Designing a minibinder against a Bacteroides YopX family protein

The site on this YopX family protein from Bacteroides poses a problem of mixed chemistry. Aromatic and aliphatic side chains lie among polar groups and charges of both signs, spread over helix, strand and loop. A binder must cover the nonpolar surface without stripping water from polar groups that it cannot pair.

Target sequence: MGKDINNEREIKFRAKAINDDFFKGEWVYGYYTKELWSGNLLGVITDGANDIPIQVETLGQFTGFCDKNVKEIYEYDIVRVYAKDGAFNIVVKWSNESMAFMACYVDGNQSPFSWFSNMLIFGLEVVGNVFDNPDLIIRNDNGDNTIRGKA

Starting binder, 90 residues: MDYFDSVTVEAEADGDELTLTFSDGSALELERDEDEAYLTAYPPPPNRELPVEQTLNPAAREATDEMFERAEAGELTADDLRALIAAGRQ

Backbone model:
Amino acid sequence: MGKDINNEREIKFRAKAINDDFFKGEWVYGYYTKELWSGNLLGVITDGANDIPIQVETLGQFTGFCDKNVKEIYEYDIVRVYAKDGAFNIVVKWSNESMAFMACYVDGNQSPFSWFSNMLIFGLEVVGNVFDNPDLIIRNDNGDNTIRGKA
Amino acid sequence: MDYFDSVTVEAEADGDELTLTFSDGSALELERDEDEAYLTAYPPPPNRELPVEQTLNPAAREATDEMFERAEAGELTADDLRALIAAGRQ
Repeated sequence: MGKDINNEREIKFRAKAINDDFFKGEWVYGYYTKELWSGNLLGVITDGANDIPIQVETLGQFTGFCDKNVKEIYEYDIVRVYAKDGAFNIVVKWSNESMAFMACYVDGNQSPFSWFSNMLIFGLEVVGNVFDNPDLIIRNDNGDNTIRGKA
Repeated sequence: MDYFDSVTVEAEADGDELTLTFSDGSALELERDEDEAYLTAYPPPPNRELPVEQTLNPAAREATDEMFERAEAGELTADDLRALIAAGRQ
């Protein structure tokens, strides 16, 4: 029953905390919920002991996969793919249309991330995320003149 | 459970080329010479035209020897693919 749902992948999230004098906007990891704080409904990540209000636009889910360095891969991570003629970066995003995590190329094309994580021999490497490292997404315009990204 | 449990695979070996086609429409093409091996991975539709090509590290290159033999014998399995992946991650 519940064991089968979470047997091989923990359902967990990360997000940046709100950025004020107390929380400082750091990455926090745990479980997502909503809570009323002084009458305002806030997104919160909790580890069971601490409830931390977050910047909800940064909320990302653990994909269930780790990179070649055993670093856990989350939604919005920038992942480097090593290929014969060089390396390139993809962004991991959830797609409601595809009902899956997708590897998003700089040019706007997408491939299922589960295929990427299981089919690429040399593994993958997390090199950043779209919030901390927007410069790793080279020449990313609003779609039409996107060029294949190589870092 | 990994991706390879969710699909079936058909293998076709021709000399130093090995083509694996999967039931979801994705494919792998292996090509080797005496020194190196290359893997071209084709995503399932609709992104089949966006392949990724990789040069295999030496451990993965060695692992392809058994894959070619088993493919020619009609005996290639998902465990052969898992072994290739594991060797490539070293």

All structures and outcomes here are computed, and none has been tested by experiment. In the starting model, the binder's Y3, F4 and L28 gather around target M119, while its A41, P43 and P44 lie against target W115. Binder L39 and L56 touch target I121, and binder E53 pairs backbone to backbone with target K84. Each step makes substitutions in the binder and is compared with the best design so far.

Step 1. M1V/Y38E/V52F underperforms in silico. Binder M1 had only grazed target E8, Y38 had rested against target K84, and V52, on strand 5, had fitted against target A83 and F88. The variant cannot be placed reliably on the target. Phenylalanine may be too large for the valine's space, but the three substitutions cannot be judged separately.

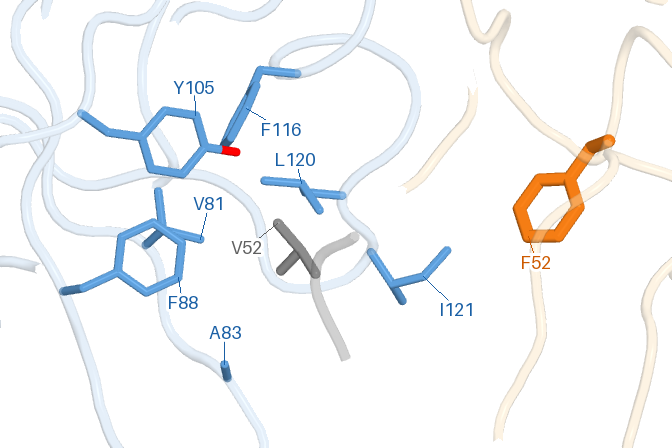
V52F, overlaid on the earlier pose near target A83 and F88, with the old side chain gray, the new one orange and target residues blue. The close-ups each come from a single predicted structure, whose polar contacts are dashed; only those that persist from model to model count as bonds in the text.

Step 2. Q54V is computed to be unfavorable. On strand 5, binder Q54 hydrogen-bonds to the backbone of target Y82 and I121. Valine is shorter and has no side-chain donor or acceptor, and the model no longer settles on a pose. The amide probably helps fix the binder's position.

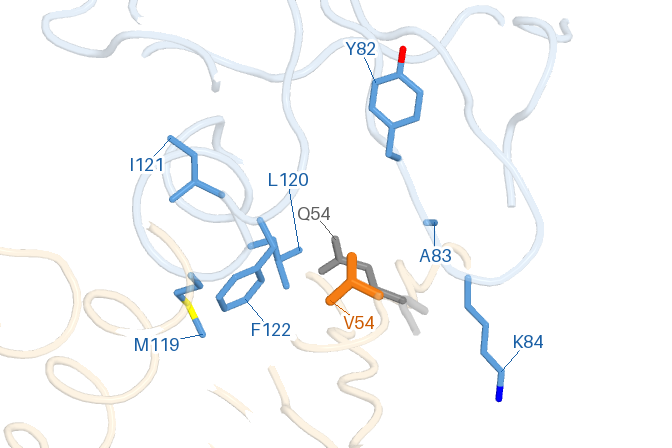
Q54V beside target Y82, I121 and F122.

Step 3. With Y42Q/P44L/L56F, the modelled interaction gets weaker. Binder Y42 had brushed target W115, loop residue P44 had lain against target P112 and W115, and L56 had met target I121. No dependable pose remains. Losing proline may loosen the loop, though either of the other substitutions could also be responsible.

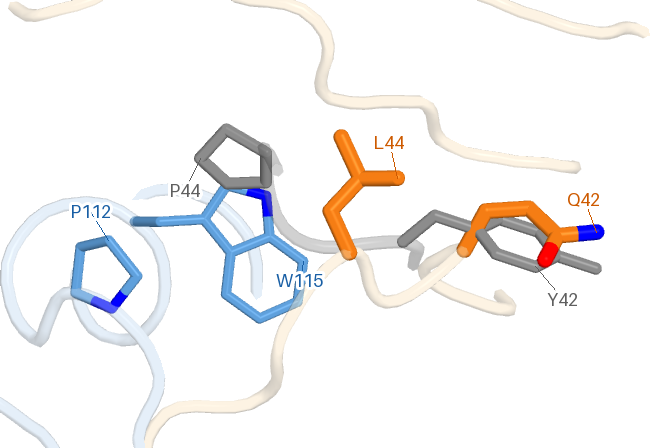
P44L and Y42Q, overlaid on the earlier pose near target P112 and W115.

Step 4. L50R outperforms the starting design in silico by a wide margin. In this binder loop, leucine touched only target N109. Arginine keeps that contact, lies against target Y105 and forms a salt bridge with target D107. Its long chain and charged tip seem well matched to an aromatic ring beside an acid. Elsewhere, the backbone of binder Y42 gains a hydrogen bond to target W115, and binder R89 engages the backbone of target L120 and the side chain of I121. L50R is carried forward.

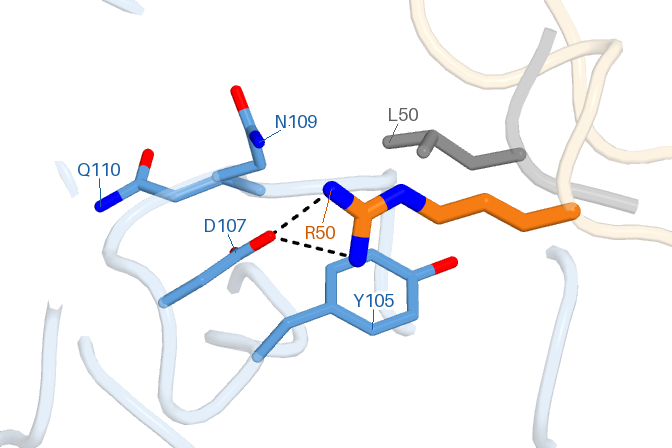
L50R among target Y105, D107 and N109.

Step 5. Y42E/Q54K/I85V is computed to be strongly unfavorable. Binder Y42 had supplied the backbone bond to target W115, Q54 had contacted target L120 and F122 while bonding to the I121 backbone, and I85, on helix 2, had leaned on I121. The variant has no trustworthy pose. Placing new charges near nonpolar surface while shortening a hydrophobic side chain plausibly costs too much, but the blame cannot be divided.

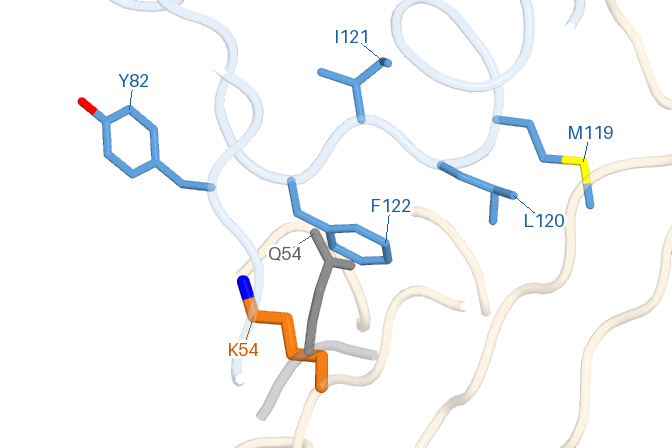
Q54K near target L120, I121 and F122.

Step 6. R50H makes the modelled interaction weaker. Histidine still meets target Y105, but loses the contact with target N109 and the salt bridge to D107. Binder Y3 gains contact with target W115, while the Y42 backbone bond to it disappears. Histidine is shorter than arginine and mostly neutral, which suggests that reach and charge both count here.

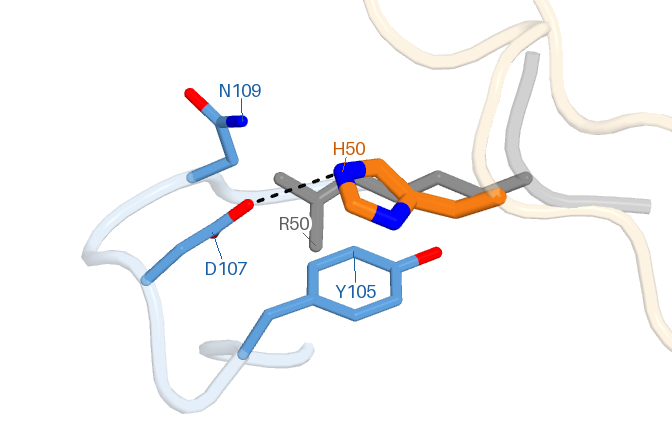
R50H with target Y105, D107 and N109.

Step 7. D2Y/Q54N/R89Q underperforms in silico. Binder Y2 reaches target F65, whereas D2 had only skimmed target N118. N54 bonds to the backbone of target Y82, giving up the contacts Q54 made with target L120, I121 and F122. Q89 loses arginine's bonds to the backbone of target S117 and L120 and hardly reaches I121. Binder Y3 picks up target S114, but L39 leaves I121. Together, the shorter side chains appear to loosen the hold on this target loop.

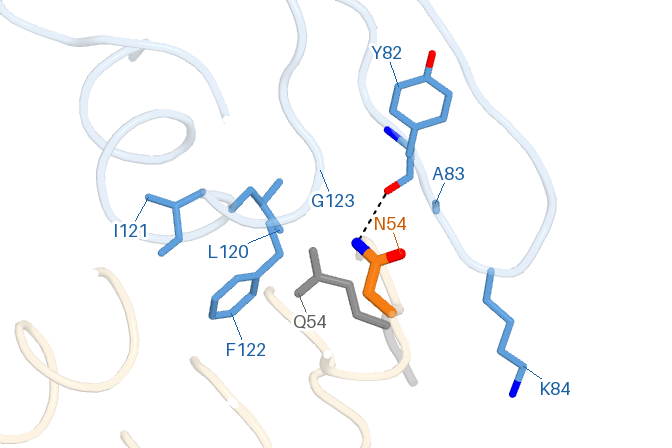
Q54N near target Y82, L120, I121 and F122.

Step 8. Y38E is computed to be favorable. On strand 4, the binder's tyrosine simply rested against target K84. Glutamate keeps that contact and adds a salt bridge, the likely source of the gain. This substitution was also part of step 1, on the starting design, so a losing combination need not condemn each of its members. Y38E joins L50R in the best design so far.

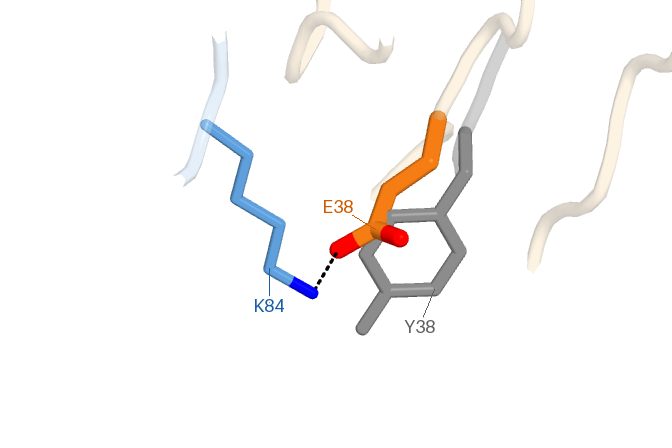
Y38E beside target K84.

Step 9. With A41E/R50T/I85E, the modelled interaction gets much weaker. Binder A41 had sat against target W115, I85 against target I121, and R50 had bridged to target D107. The model cannot dock the variant with any certainty. Carboxylates are costly to bury against hydrophobic residues, and threonine cannot replace the salt bridge, so any of the three could contribute.

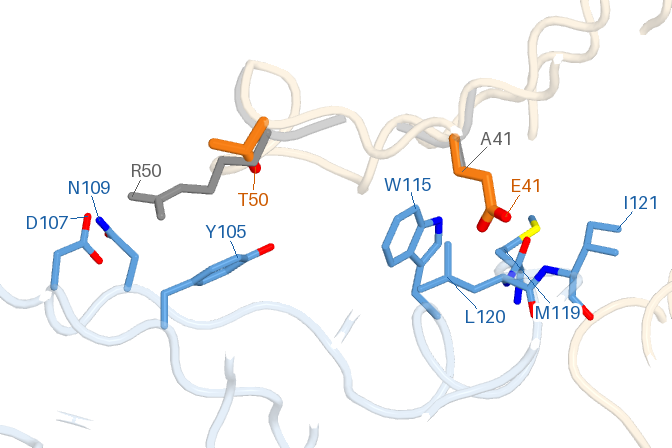
R50T and A41E, overlaid on the earlier pose near target Y105, D107, N109 and W115.

Step 10. N47D underperforms badly in silico. Binder N47, in the same loop as R50, touches target Y105 and hydrogen-bonds to target S111 and the Q110 backbone. Aspartate has almost the same shape, yet no reliable pose survives. It replaces an amide that can donate hydrogen bonds with a charged group that only accepts them, and this site probably needs the neutral donor.

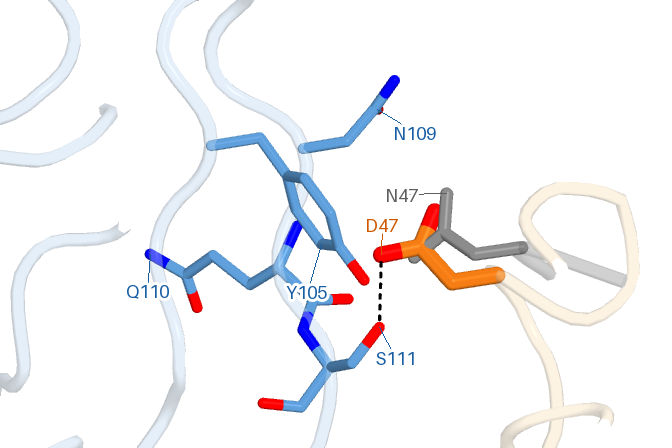
N47D among target Y105, Q110 and S111.

Step 11. Y42Q is computed to be highly unfavorable. Binder Q42 makes no lasting contact with the target, and the backbone bond to target W115 is gone. The binder shifts: A41 and P44 leave W115, P44 also leaves target P112, and P45 and P46 move onto target Y105, with P46 also meeting N109. Glutamine has the same backbone atoms as tyrosine, so the effect is presumably indirect. The ring may hold strand 4 and the following loop in shape.

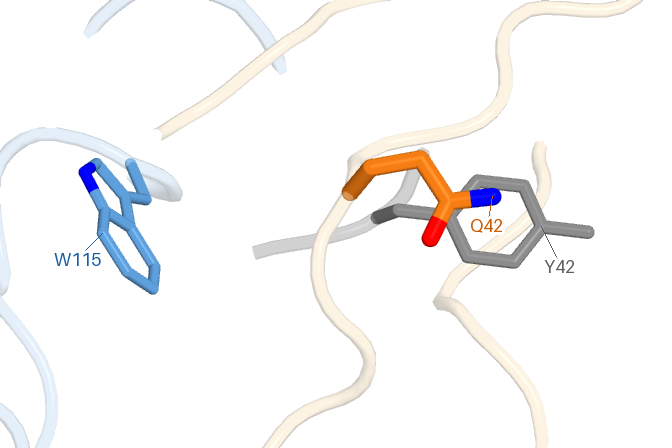
Y42Q next to target W115.

Step 12. G88I makes the modelled interaction weaker. On helix 2, binder G88 lies at the fringe of target I121 and F122, and isoleucine manages only a glancing contact with F122. The added bulk buys no real packing, but the contacts do not explain the loss.

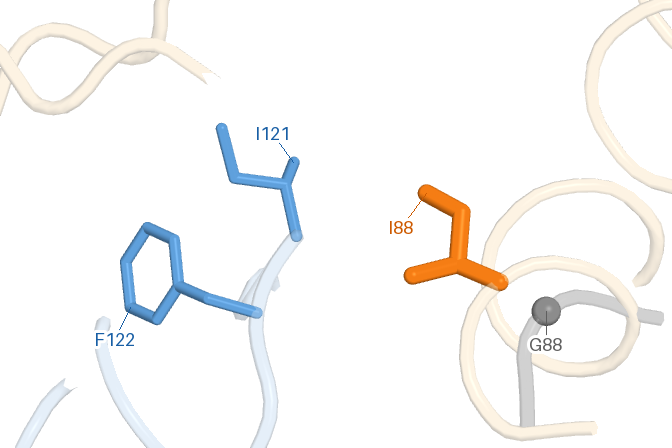
G88I near target I121 and F122.

Step 13. P43N/E69D/G88A falls far short of the best design so far in silico. Binder N43 keeps proline's contact with target W115 and adds hydrogen bonds to target Y105 and S111. Neither D69, on helix 1, nor A88 holds a contact with the target. Binder Y3 gains W115 and I85 gains target M119, but F22 leaves M119, E38 stops lying against target K84, and Y42 loses its backbone bond. The new hydrogen bonds may come at the price of loop rigidity, although P43N is not tested alone.

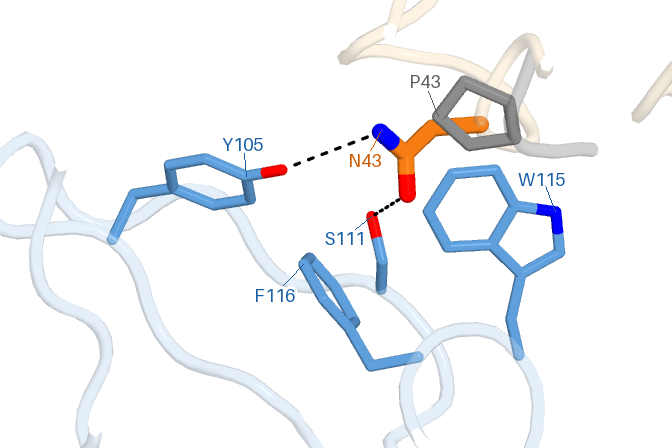
P43N among target Y105, S111 and W115.

Step 14. F22V/E62A/A78V outperforms the best design so far in silico. On strand 2, binder F22 had pressed against target M119, which valine scarcely reaches. Positions 62 and 78, on helices 1 and 2, have no steady target contact before or after. Meanwhile, binder L81 and I85 gain contact with M119. The smaller residue at 22 may let helix 2 close around the methionine, but the credit belongs to the set. All three are carried forward.

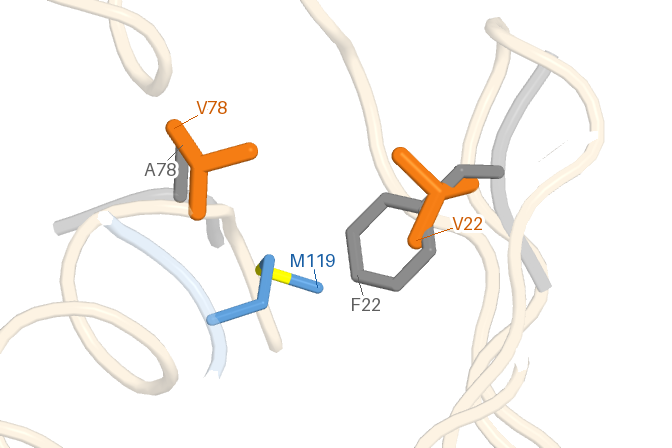
F22V and A78V, shown with target M119.

Step 15. With P44Y, the modelled interaction gets far weaker. Binder P44 fitted against target P112 and W115, whereas tyrosine only grazes W115. The pose moves, and binder Y3, E38 and L39 lose their contacts with target S114, K84 and I121, respectively. The compact, rigid proline seems to seat this loop in a way that a large aromatic cannot.

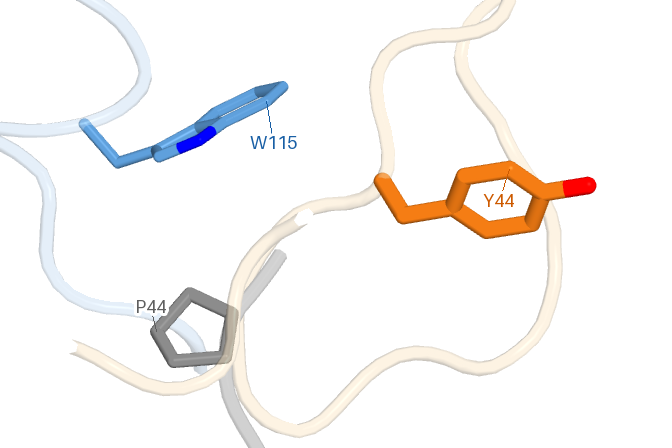
P44Y near target W115, with the old binder overlaid on the new pose.

Step 16. Q54V, now in the improved background, is computed to be unfavorable. Binder Q54 here touches target L120, I121 and F122 and bonds to the backbone of the last two. Valine retains only the contact with F122. Unlike in step 2, a pose persists, perhaps because the rest of the interface now supports it, but the long amide is again preferred.

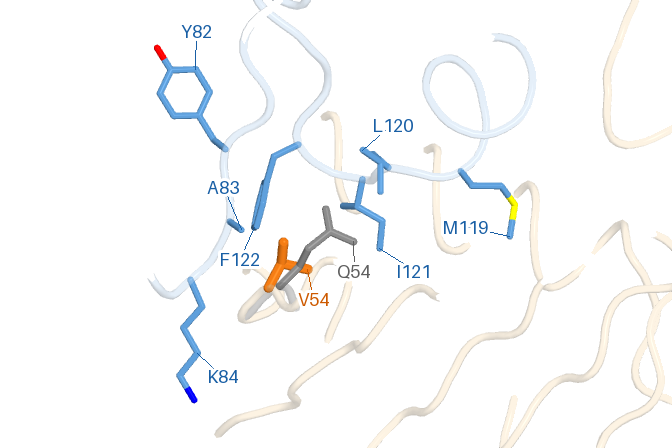
Q54V beside target L120, I121 and F122.

Step 17. F4Y leaves the modelled interaction essentially unchanged. In the binder's N-terminal loop, either ring lies against target N118 and M119, and tyrosine adds a hydrogen bond to the N118 backbone. That bond may merely replace one to water. F4 is retained.

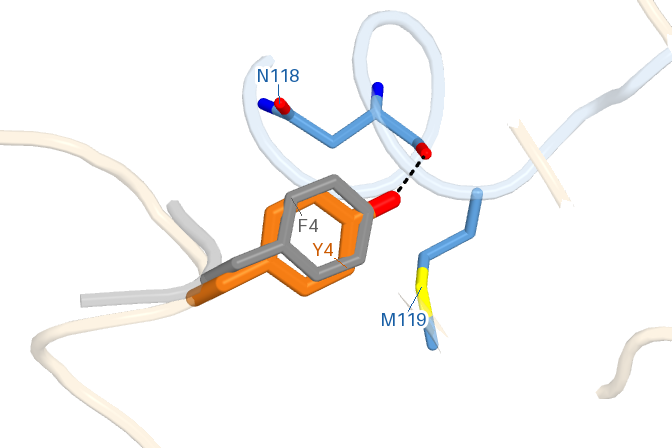
F4Y against target N118 and M119.

The best design overall comes from step 14 and carries F22V/Y38E/L50R/E62A/A78V. It far outperforms the starting design in silico, and its interface is predicted with confidence.

Final sequence: MDYFDSVTVEAEADGDELTLTVSDGSALELERDEDEAELTAYPPPPNRERPVEQTLNPAARAATDEMFERAEAGELTVDDLRALIAAGRQ

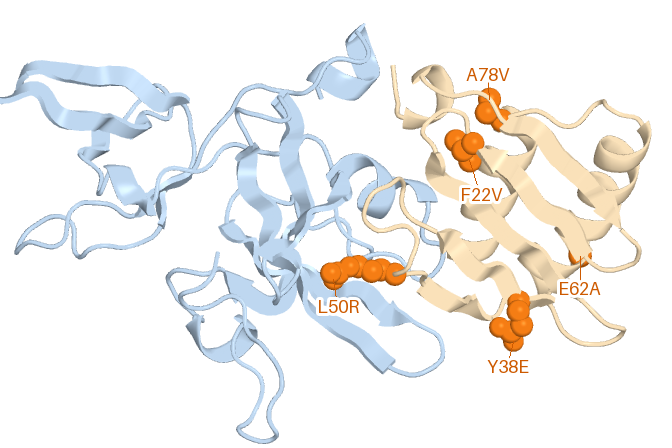
The final complex, with the target pale blue, the binder pale orange and side chains that differ from the start as orange spheres.

The predictions favor a binder that covers the target's hydrophobic residues closely. Target W115 is met by binder Y3, A41, P43 and P44, with Y42 providing a backbone bond. Target M119 is surrounded by binder Y3, F4, L28, L81 and I85, and target I121 is covered in part by binder L39 and I85. Single substitutions support keeping tyrosine at 42, proline at 44 and glycine at 88, while position 4 accepts phenylalanine or tyrosine.

Around this core, the predictions favor specific polar partners. Binder position 50 does best with arginine, reaching target D107. Position 38 benefits from glutamate beside target K84, although the final model retains the contact without a clear salt bridge. Neutral amides suit positions 47 and 54: asparagine for target Q110 and S111, and glutamine for the backbone of target I121 and F122. Binder E53 and R89 also bond to the target backbone, though neither is tested alone.

The predictions disfavor an acid at 47, shorter side chains at 50 and 54, and bulk at 44 or 88. Evidence against charges facing W115 or I121 is less direct, since it comes only from combined substitutions.